Interviewer: The target is succinoglycan biosynthesis protein ExoI, from the Rhizobium/Agrobacterium group.

Target sequence: MFLAGIVWLAFTQAAHATPVEYFELREGAVLESGDTWSLHGQRYRLYGVQSCLRGTVFTNNVGVKQDCGGASLAVLVAFIRDTHPSCAPIAKASSITYVVCFATIAGERLDLGTMLIAEGYAFAALDARGLPINTVYSVAEQQARNRKVGLWQFPDIAHPAILLGRAAKSDQERSK

Starting nanobody, numbered sequentially: EVQLVESGGGLVQAGGSLRLSCVASGITVSGRLMAWYRQPPGNERDWVATIGDTWTSYADSVKGRFTVSRDNAKNTLYLQMNSLEPEDTATYYCWDAQKMIWGQGTLVTVSS

This is the structural model for those sequences.
Amino acid sequence: MFLAGIVWLAFTQAAHATPVEYFELREGAVLESGDTWSLHGQRYRLYGVQSCLRGTVFTNNVGVKQDCGGASLAVLVAFIRDTHPSCAPIAKASSITYVVCFATIAGERLDLGTMLIAEGYAFAALDARGLPINTVYSVAEQQARNRKVGLWQFPDIAHPAILLGRAAKSDQERSK
Amino acid sequence: EVQLVESGGGLVQAGGSLRLSCVASGITVSGRLMAWYRQPPGNERDWVATIGDTWTSYADSVKGRFTVSRDNAKNTLYLQMNSLEPEDTATYYCWDAQKMIWGQGTLVTVSS
Repeated sequence: MFLAGIVWLAFTQAAHATPVEYFELREGAVLESGDTWSLHGQRYRLYGVQSCLRGTVFTNNVGVKQDCGGASLAVLVAFIRDTHPSCAPIAKASSITYVVCFATIAGERLDLGTMLIAEGYAFAALDARGLPINTVYSVAEQQARNRKVGLWQFPDIAHPAILLGRAAKSDQERSK
Repeated sequence: EVQLVESGGGLVQAGGSLRLSCVASGITVSGRLMAWYRQPPGNERDWVATIGDTWTSYADSVKGRFTVSRDNAKNTLYLQMNSLEPEDTATYYCWDAQKMIWGQGTLVTVSS
């Protein structure tokens, strides 16, 4: 039954304000590292997250050296497969779209960067001044390190931001 | 409970200016990673601008025309929009990265 002067359909549409959609991070993405991937020709990176660098190593519990970048990538693959994260772009620089991603676990939205870092499989990224890009991630990293979880259980693990800082200094000295 | 409430939208002629506000409650905006997105009628959401602790970033389509800022005393995020074009017509949304929440949006219509 219709009431006179009611634009019921228009009012109903206004009451369901248009949702802002996230894009889904899927297994079809081509992973470049534990924090960077390509999908449909676009490169994405987790904002404020730094994974282990390929070619760096740690010694596992049975004395075998393992590639840290490969381990970090494998963990990202498992998280994507198991949680199907949704992502929002937040910045673009140097043809990379930086994103924040989340998964819904037990009815709760959890930040993917926080999960990776808190479990000890990624690190808080630093800016050019050596400061945390995201202070929430810096706190999660400190907690993971203190608890010796994930990669932090291995005594010879090297923080990738320190390694990147050494490489940048070396390049600067050579270019003089 | 965290809430974001956008305001300041309306009808404006091309070349004009508007300032959008996003008043936050349940969080303190200082130092937080927050952003503006927009959804043109019948289209997908576009990222517009982001403000972090010490930096800002803008989509290419708005760089130089839009400025994101915040007033910590008023717990409010702003989007100053200058030199508006009809292509800027959209519903504008405020977003908080930590809580991953959106406001309800404010409509901006730019006429020729």

Designer: None of these binders has been made or tested; structures and binding effects alike are predictions.

Interviewer: In the binder, Asp53 in CDR2 has no steady partner, while Met100 in CDR3 rests against target Phe102 and Arg109. Is the effect of D53E+M100I on affinity positive, negative or null?

Designer: Positive, by prediction, so this becomes the working design. Binder Glu53 grazes target Thr135, and Ile100 keeps methionine's contacts, including a hydrogen bond from its backbone to target Arg109. Such small changes don't reveal which swap helps.

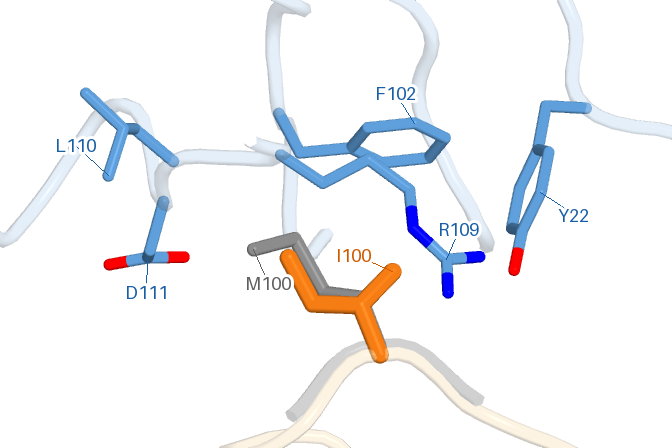
M100I, with the old side chain gray, the new one orange, and target residues including Phe102 and Arg109 blue. Each close-up shows one of several predicted models, with close polar atoms joined by dashes; only those that persist from model to model count as bonds in the text.

Interviewer: Binder Thr54 has no steady contact, and Gln98 in CDR3 brushes target Val136. After T54D+Q98H, does the binder attach better?

Designer: No, it is predicted to attach less well, and both swaps are dropped. Its Asp54 forms a salt bridge with target Arg129, and its His98 settles against target Val136, but these gains don't explain the decline.

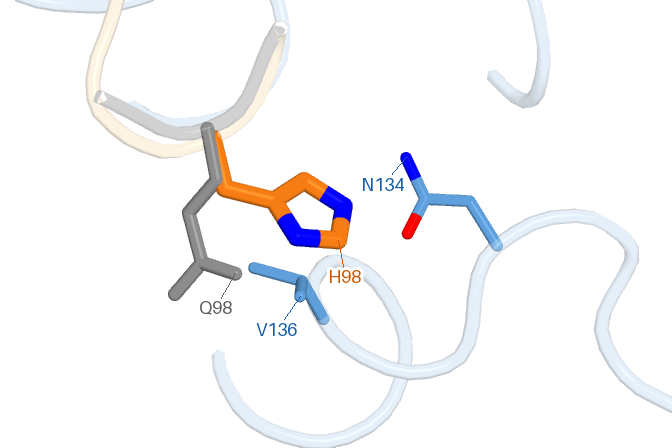
Q98H beside target Asn134 and Val136.

Interviewer: Binder Ser57 in CDR2 touches target Ala91, and Ile100 meets target Phe102 and Arg109. Is S57F+I100F likely to strengthen binding?

Designer: Yes, likely, and both swaps join the working design. Binder Phe57 spans target Tyr47 and Ala91. Binder Phe100 adds target Val100 and Asp111, and its backbone now bonds to target Tyr22 too. Elsewhere, binder Glu53 settles against target Asn134 and Thr135. The rings probably bury more surface, though neither can take sole credit.

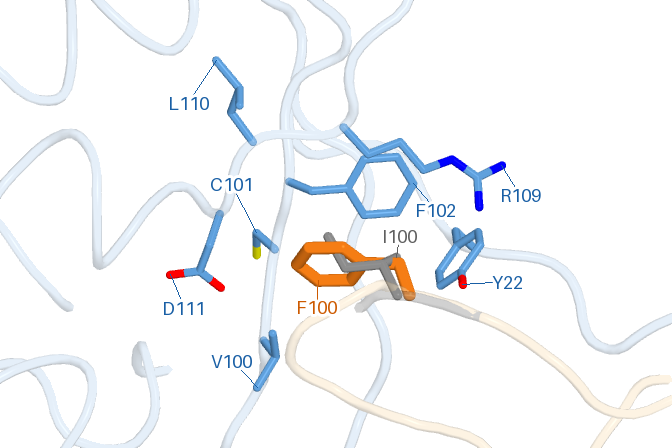
I100F among target Tyr22, Val100, Phe102, Arg109 and Asp111.

Interviewer: Binder Phe100 now lies against target Val100, Phe102, Arg109 and Asp111. Does the F100V variant bind less or more avidly than the working design?

Designer: Far less avidly in the prediction, so phenylalanine stays. Valine touches target Tyr22, Phe102 and Arg109, but loses target Val100, Asp111 and the hydrogen bond to Tyr22. It is probably too short to fill the site.

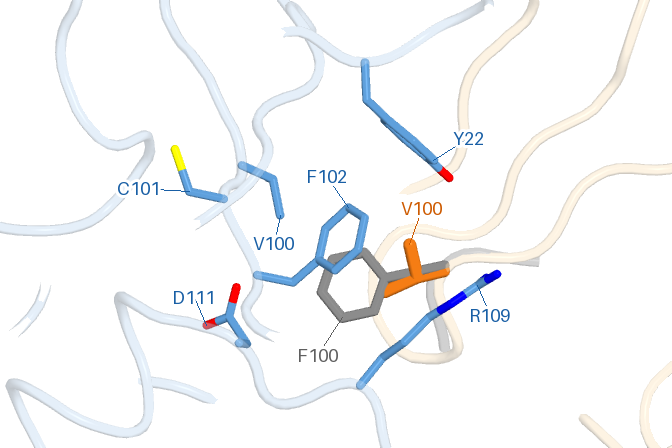
F100V among target Tyr22, Val100, Phe102 and Arg109.

Interviewer: Binder Leu33 in CDR1 leans on target Tyr47, while Glu53 touches target Asn134 and hydrogen-bonds to Thr135's side chain and backbone. Is the effect of L33T+E53Q positive, negative or null?

Designer: Strongly negative, as computed, and neither swap is kept. No reliable binding arrangement emerges, so there are no new contacts to read. Losing leucine's hydrophobic reach or glutamate's charge could be responsible.

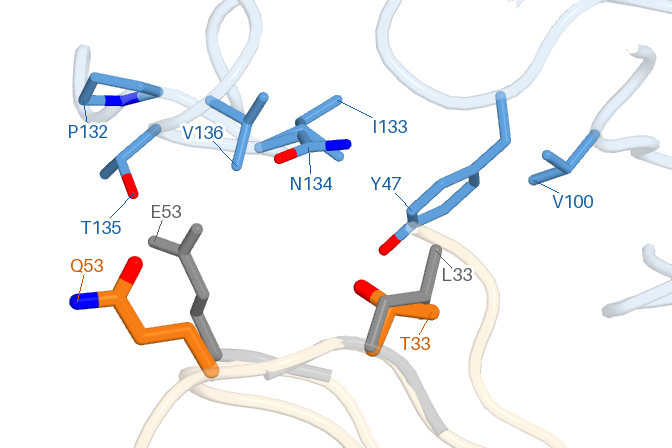
L33T+E53Q laid onto the earlier design's pose, near target Tyr47, Asn134 and Thr135.

Interviewer: Binder Trp55 in CDR2 only skims target Asp127 and Arg129. Does the binder attach better after W55L?

Designer: Yes, it is predicted to, and Leu55 enters the working design. It only brushes target Tyr47, so contacts explain little. Perhaps the bulky ring is awkward to accommodate here.

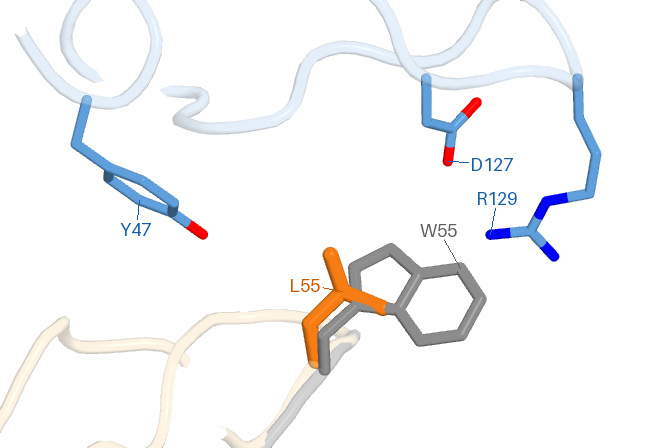
W55L near target Tyr47, Asp127 and Arg129.

Interviewer: Binder Phe57 covers target Tyr47 and Ala91, and Phe100 occupies the site around target Phe102. Is F57S+F100I likely to strengthen binding?

Designer: No, it probably weakens it, so both rings stay. Serine loses target Tyr47, and isoleucine loses target Val100, Asp111 and the bond to Tyr22. The aromatic pair seems to matter with binder Leu55 present too.

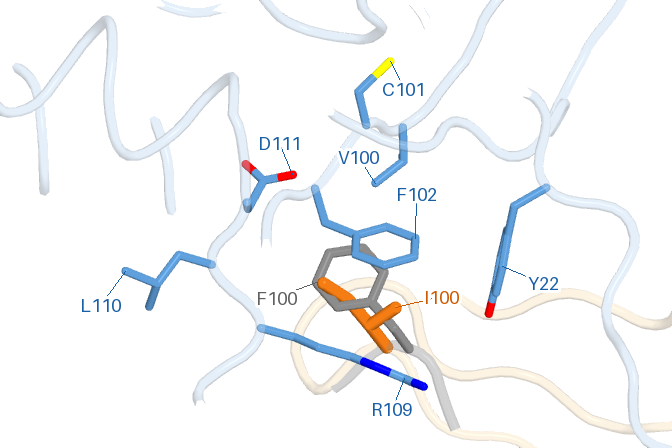
F100I among target Tyr22, Val100, Phe102 and Asp111.

Interviewer: Binder Leu33 rests on target Tyr47. Does the L33Y variant bind less or more avidly?

Designer: Far less avidly, by prediction, and leucine stays. The binder can't be placed on the target with confidence. Tyrosine may be too large for the space, but no contacts are available to confirm that.

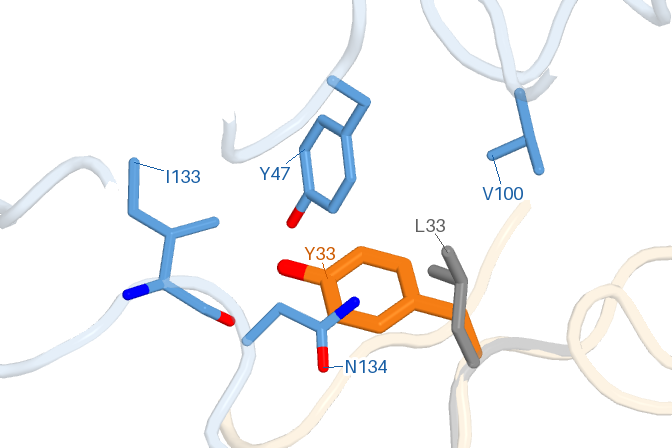
L33Y laid onto the earlier design's pose, near target Tyr47, Val100, Ile133 and Asn134.

Interviewer: Binder Phe57 lies against target Tyr47 and Ala91. Is the effect of F57W positive, negative or null?

Designer: Negative, as modelled, so the swap is dropped. Tryptophan touches the same two residues, leaving the loss unexplained; its extra bulk finds no new partner.

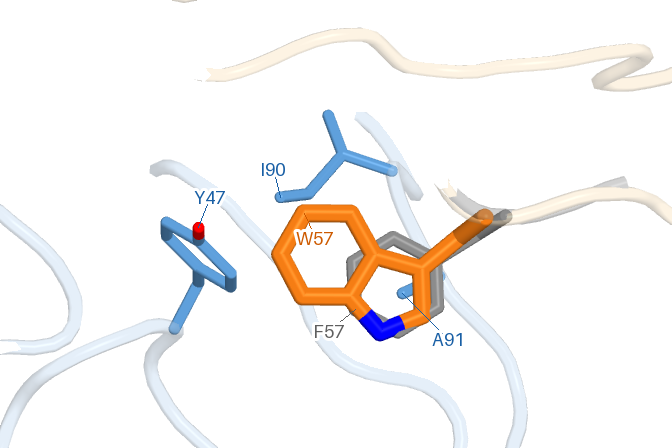
F57W beside target Tyr47, Ile90 and Ala91.

Interviewer: Binder Glu53 bonds to target Thr135, and Phe100 contacts target Val100, Phe102, Arg109 and Asp111. After E53D+F100V, does the binder attach better?

Designer: No, predicted attachment is much poorer, and the working design stands. The shorter aspartate loses the hydrogen bonds, only grazing target Ile133 and Thr135, while valine keeps just target Phe102 and Arg109. F100V alone already fares badly, so aspartate's share is unclear.

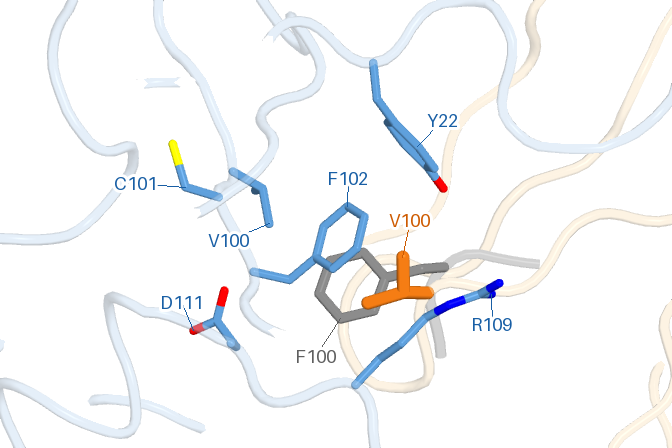
F100V with target Val100, Phe102, Arg109 and Asp111.

Interviewer: Starting from those same contacts of binder Glu53 and Phe100, is E53L+F100Y likely to strengthen binding?

Designer: No, it is probably neutral, and neither swap is adopted. Leucine touches target Pro132 and Thr135 without hydrogen bonds. Tyrosine keeps a ring in the site and bonds to target Asp111 and the backbone of Cys101. A gain may offset a loss, or both swaps may be harmless.

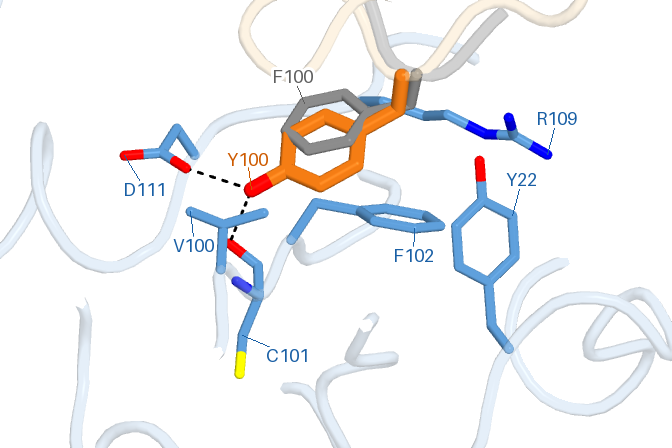
F100Y among target Tyr22, Cys101, Phe102 and Asp111.

Interviewer: Binder Thr54 now grazes target Arg129, and Phe100 sits against target Phe102 and its neighbours. Does T54E+F100V bind less or more avidly?

Designer: Far less avidly, as computed, so both are dropped. Binder Glu54 makes a salt bridge to target Arg129, but valine again loses target Val100 and Asp111. The charge pair apparently cannot make up for the ring.

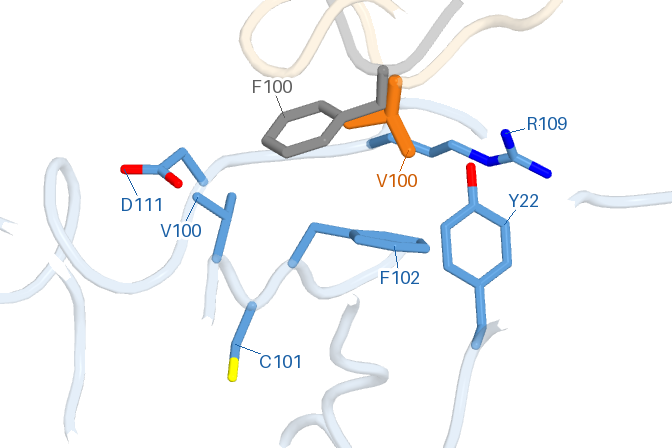
F100V beside target Tyr22, Phe102 and Arg109.

Interviewer: Binder Thr50 in CDR2 touches target Ile90 and bonds to its backbone, while Leu55 brushes target Tyr47. Is the effect of T50Y+L55V positive, negative or null?

Designer: Strongly negative in the prediction, and neither is kept. No dependable pose appears. Tyrosine may crowd the target strand where the small threonine fits, though this design can't separate the swaps.

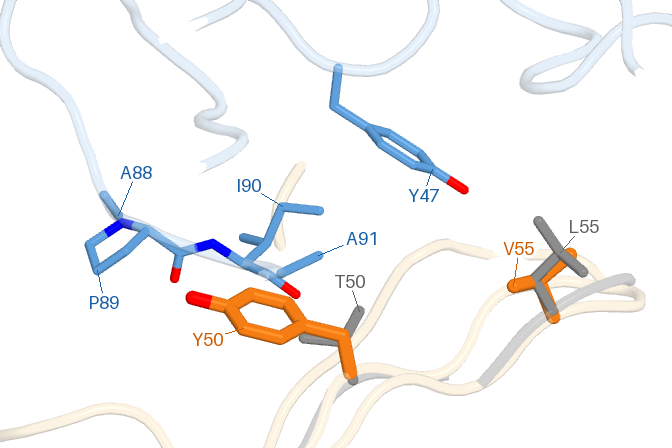
T50Y+L55V laid onto the earlier design's pose, near target Tyr47, Pro89, Ile90 and Ala91.

Interviewer: Binder Leu33 rests on target Tyr47, which binder Leu55 touches lightly. Does the binder attach better after L33I+L55V?

Designer: No, it is expected to attach about as before, so both leucines stay. The new residues keep those contacts, and isoleucine adds target Asn134. Similar aliphatic side chains seem tolerated, which points to T50Y as the likelier problem in the previous design.

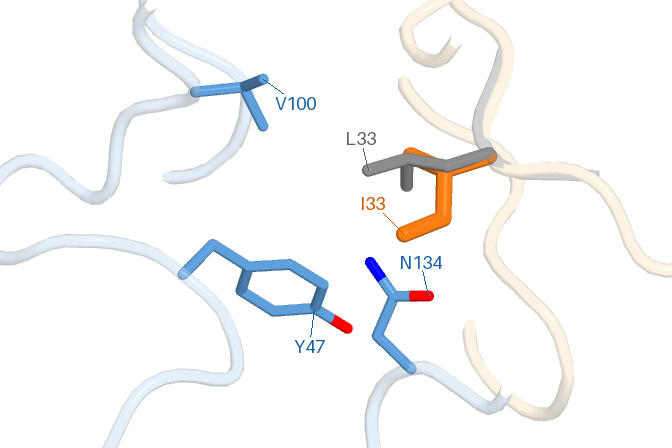
L33I near target Tyr47, Val100 and Asn134.

Interviewer: Binder Phe100 meets target Val100, Phe102, Arg109 and Asp111. Is F100R likely to strengthen binding?

Designer: No, it probably weakens it, and phenylalanine stays. Arginine touches target Phe102 and Arg109 and bonds to the latter's backbone, but loses target Val100 and forms no salt bridge with Asp111. A flexible, charged chain seems a poor substitute for a ring here.

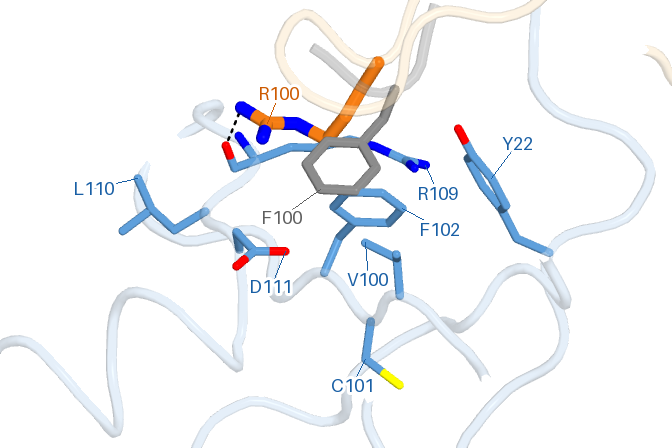
F100R among target Val100, Phe102, Arg109 and Asp111.

Interviewer: Which design is best overall?

Designer: The one carrying D53E+W55L+S57F+M100F. It is predicted to bind far better than the starting nanobody, with a confidently modelled interface.

Its sequence: EVQLVESGGGLVQAGGSLRLSCVASGITVSGRLMAWYRQPPGNERDWVATIGETLTFYADSVKGRFTVSRDNAKNTLYLQMNSLEPEDTATYYCWDAQKFIWGQGTLVTVSS

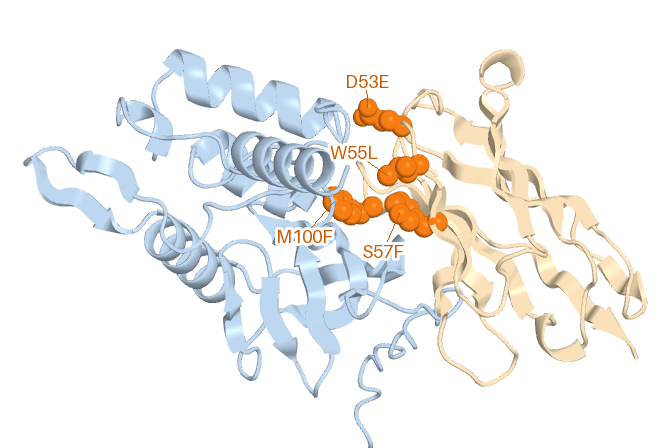
The final complex, with the target pale blue, the binder pale orange and the side chains that differ from the start as orange spheres.

Interviewer: What does this target want from a binder?

Designer: In the predictions, binder Tyr37, Trp47 and Thr50 hold the target strand at Pro89 and Ile90 through packing and hydrogen bonds to its backbone, while binder Trp95 and Trp102 bond to target Tyr22. Of these, only Thr50 is ever swapped.

Around that core, the predictions favor an aromatic ring at binder position 100, phenylalanine or possibly tyrosine, and phenylalanine at 57. They favor modest aliphatic side chains at 33 and 55. Glutamate at 53 reaches target Thr135, though it is not shown to be essential.

They disfavor valine or arginine at binder position 100, tryptophan at 55 or 57, and tyrosine at 33 and probably 50. An acidic residue at 54 pairs with target Arg129, but appears only alongside other swaps in designs predicted to bind less well, so that salt bridge alone is no reason to choose it.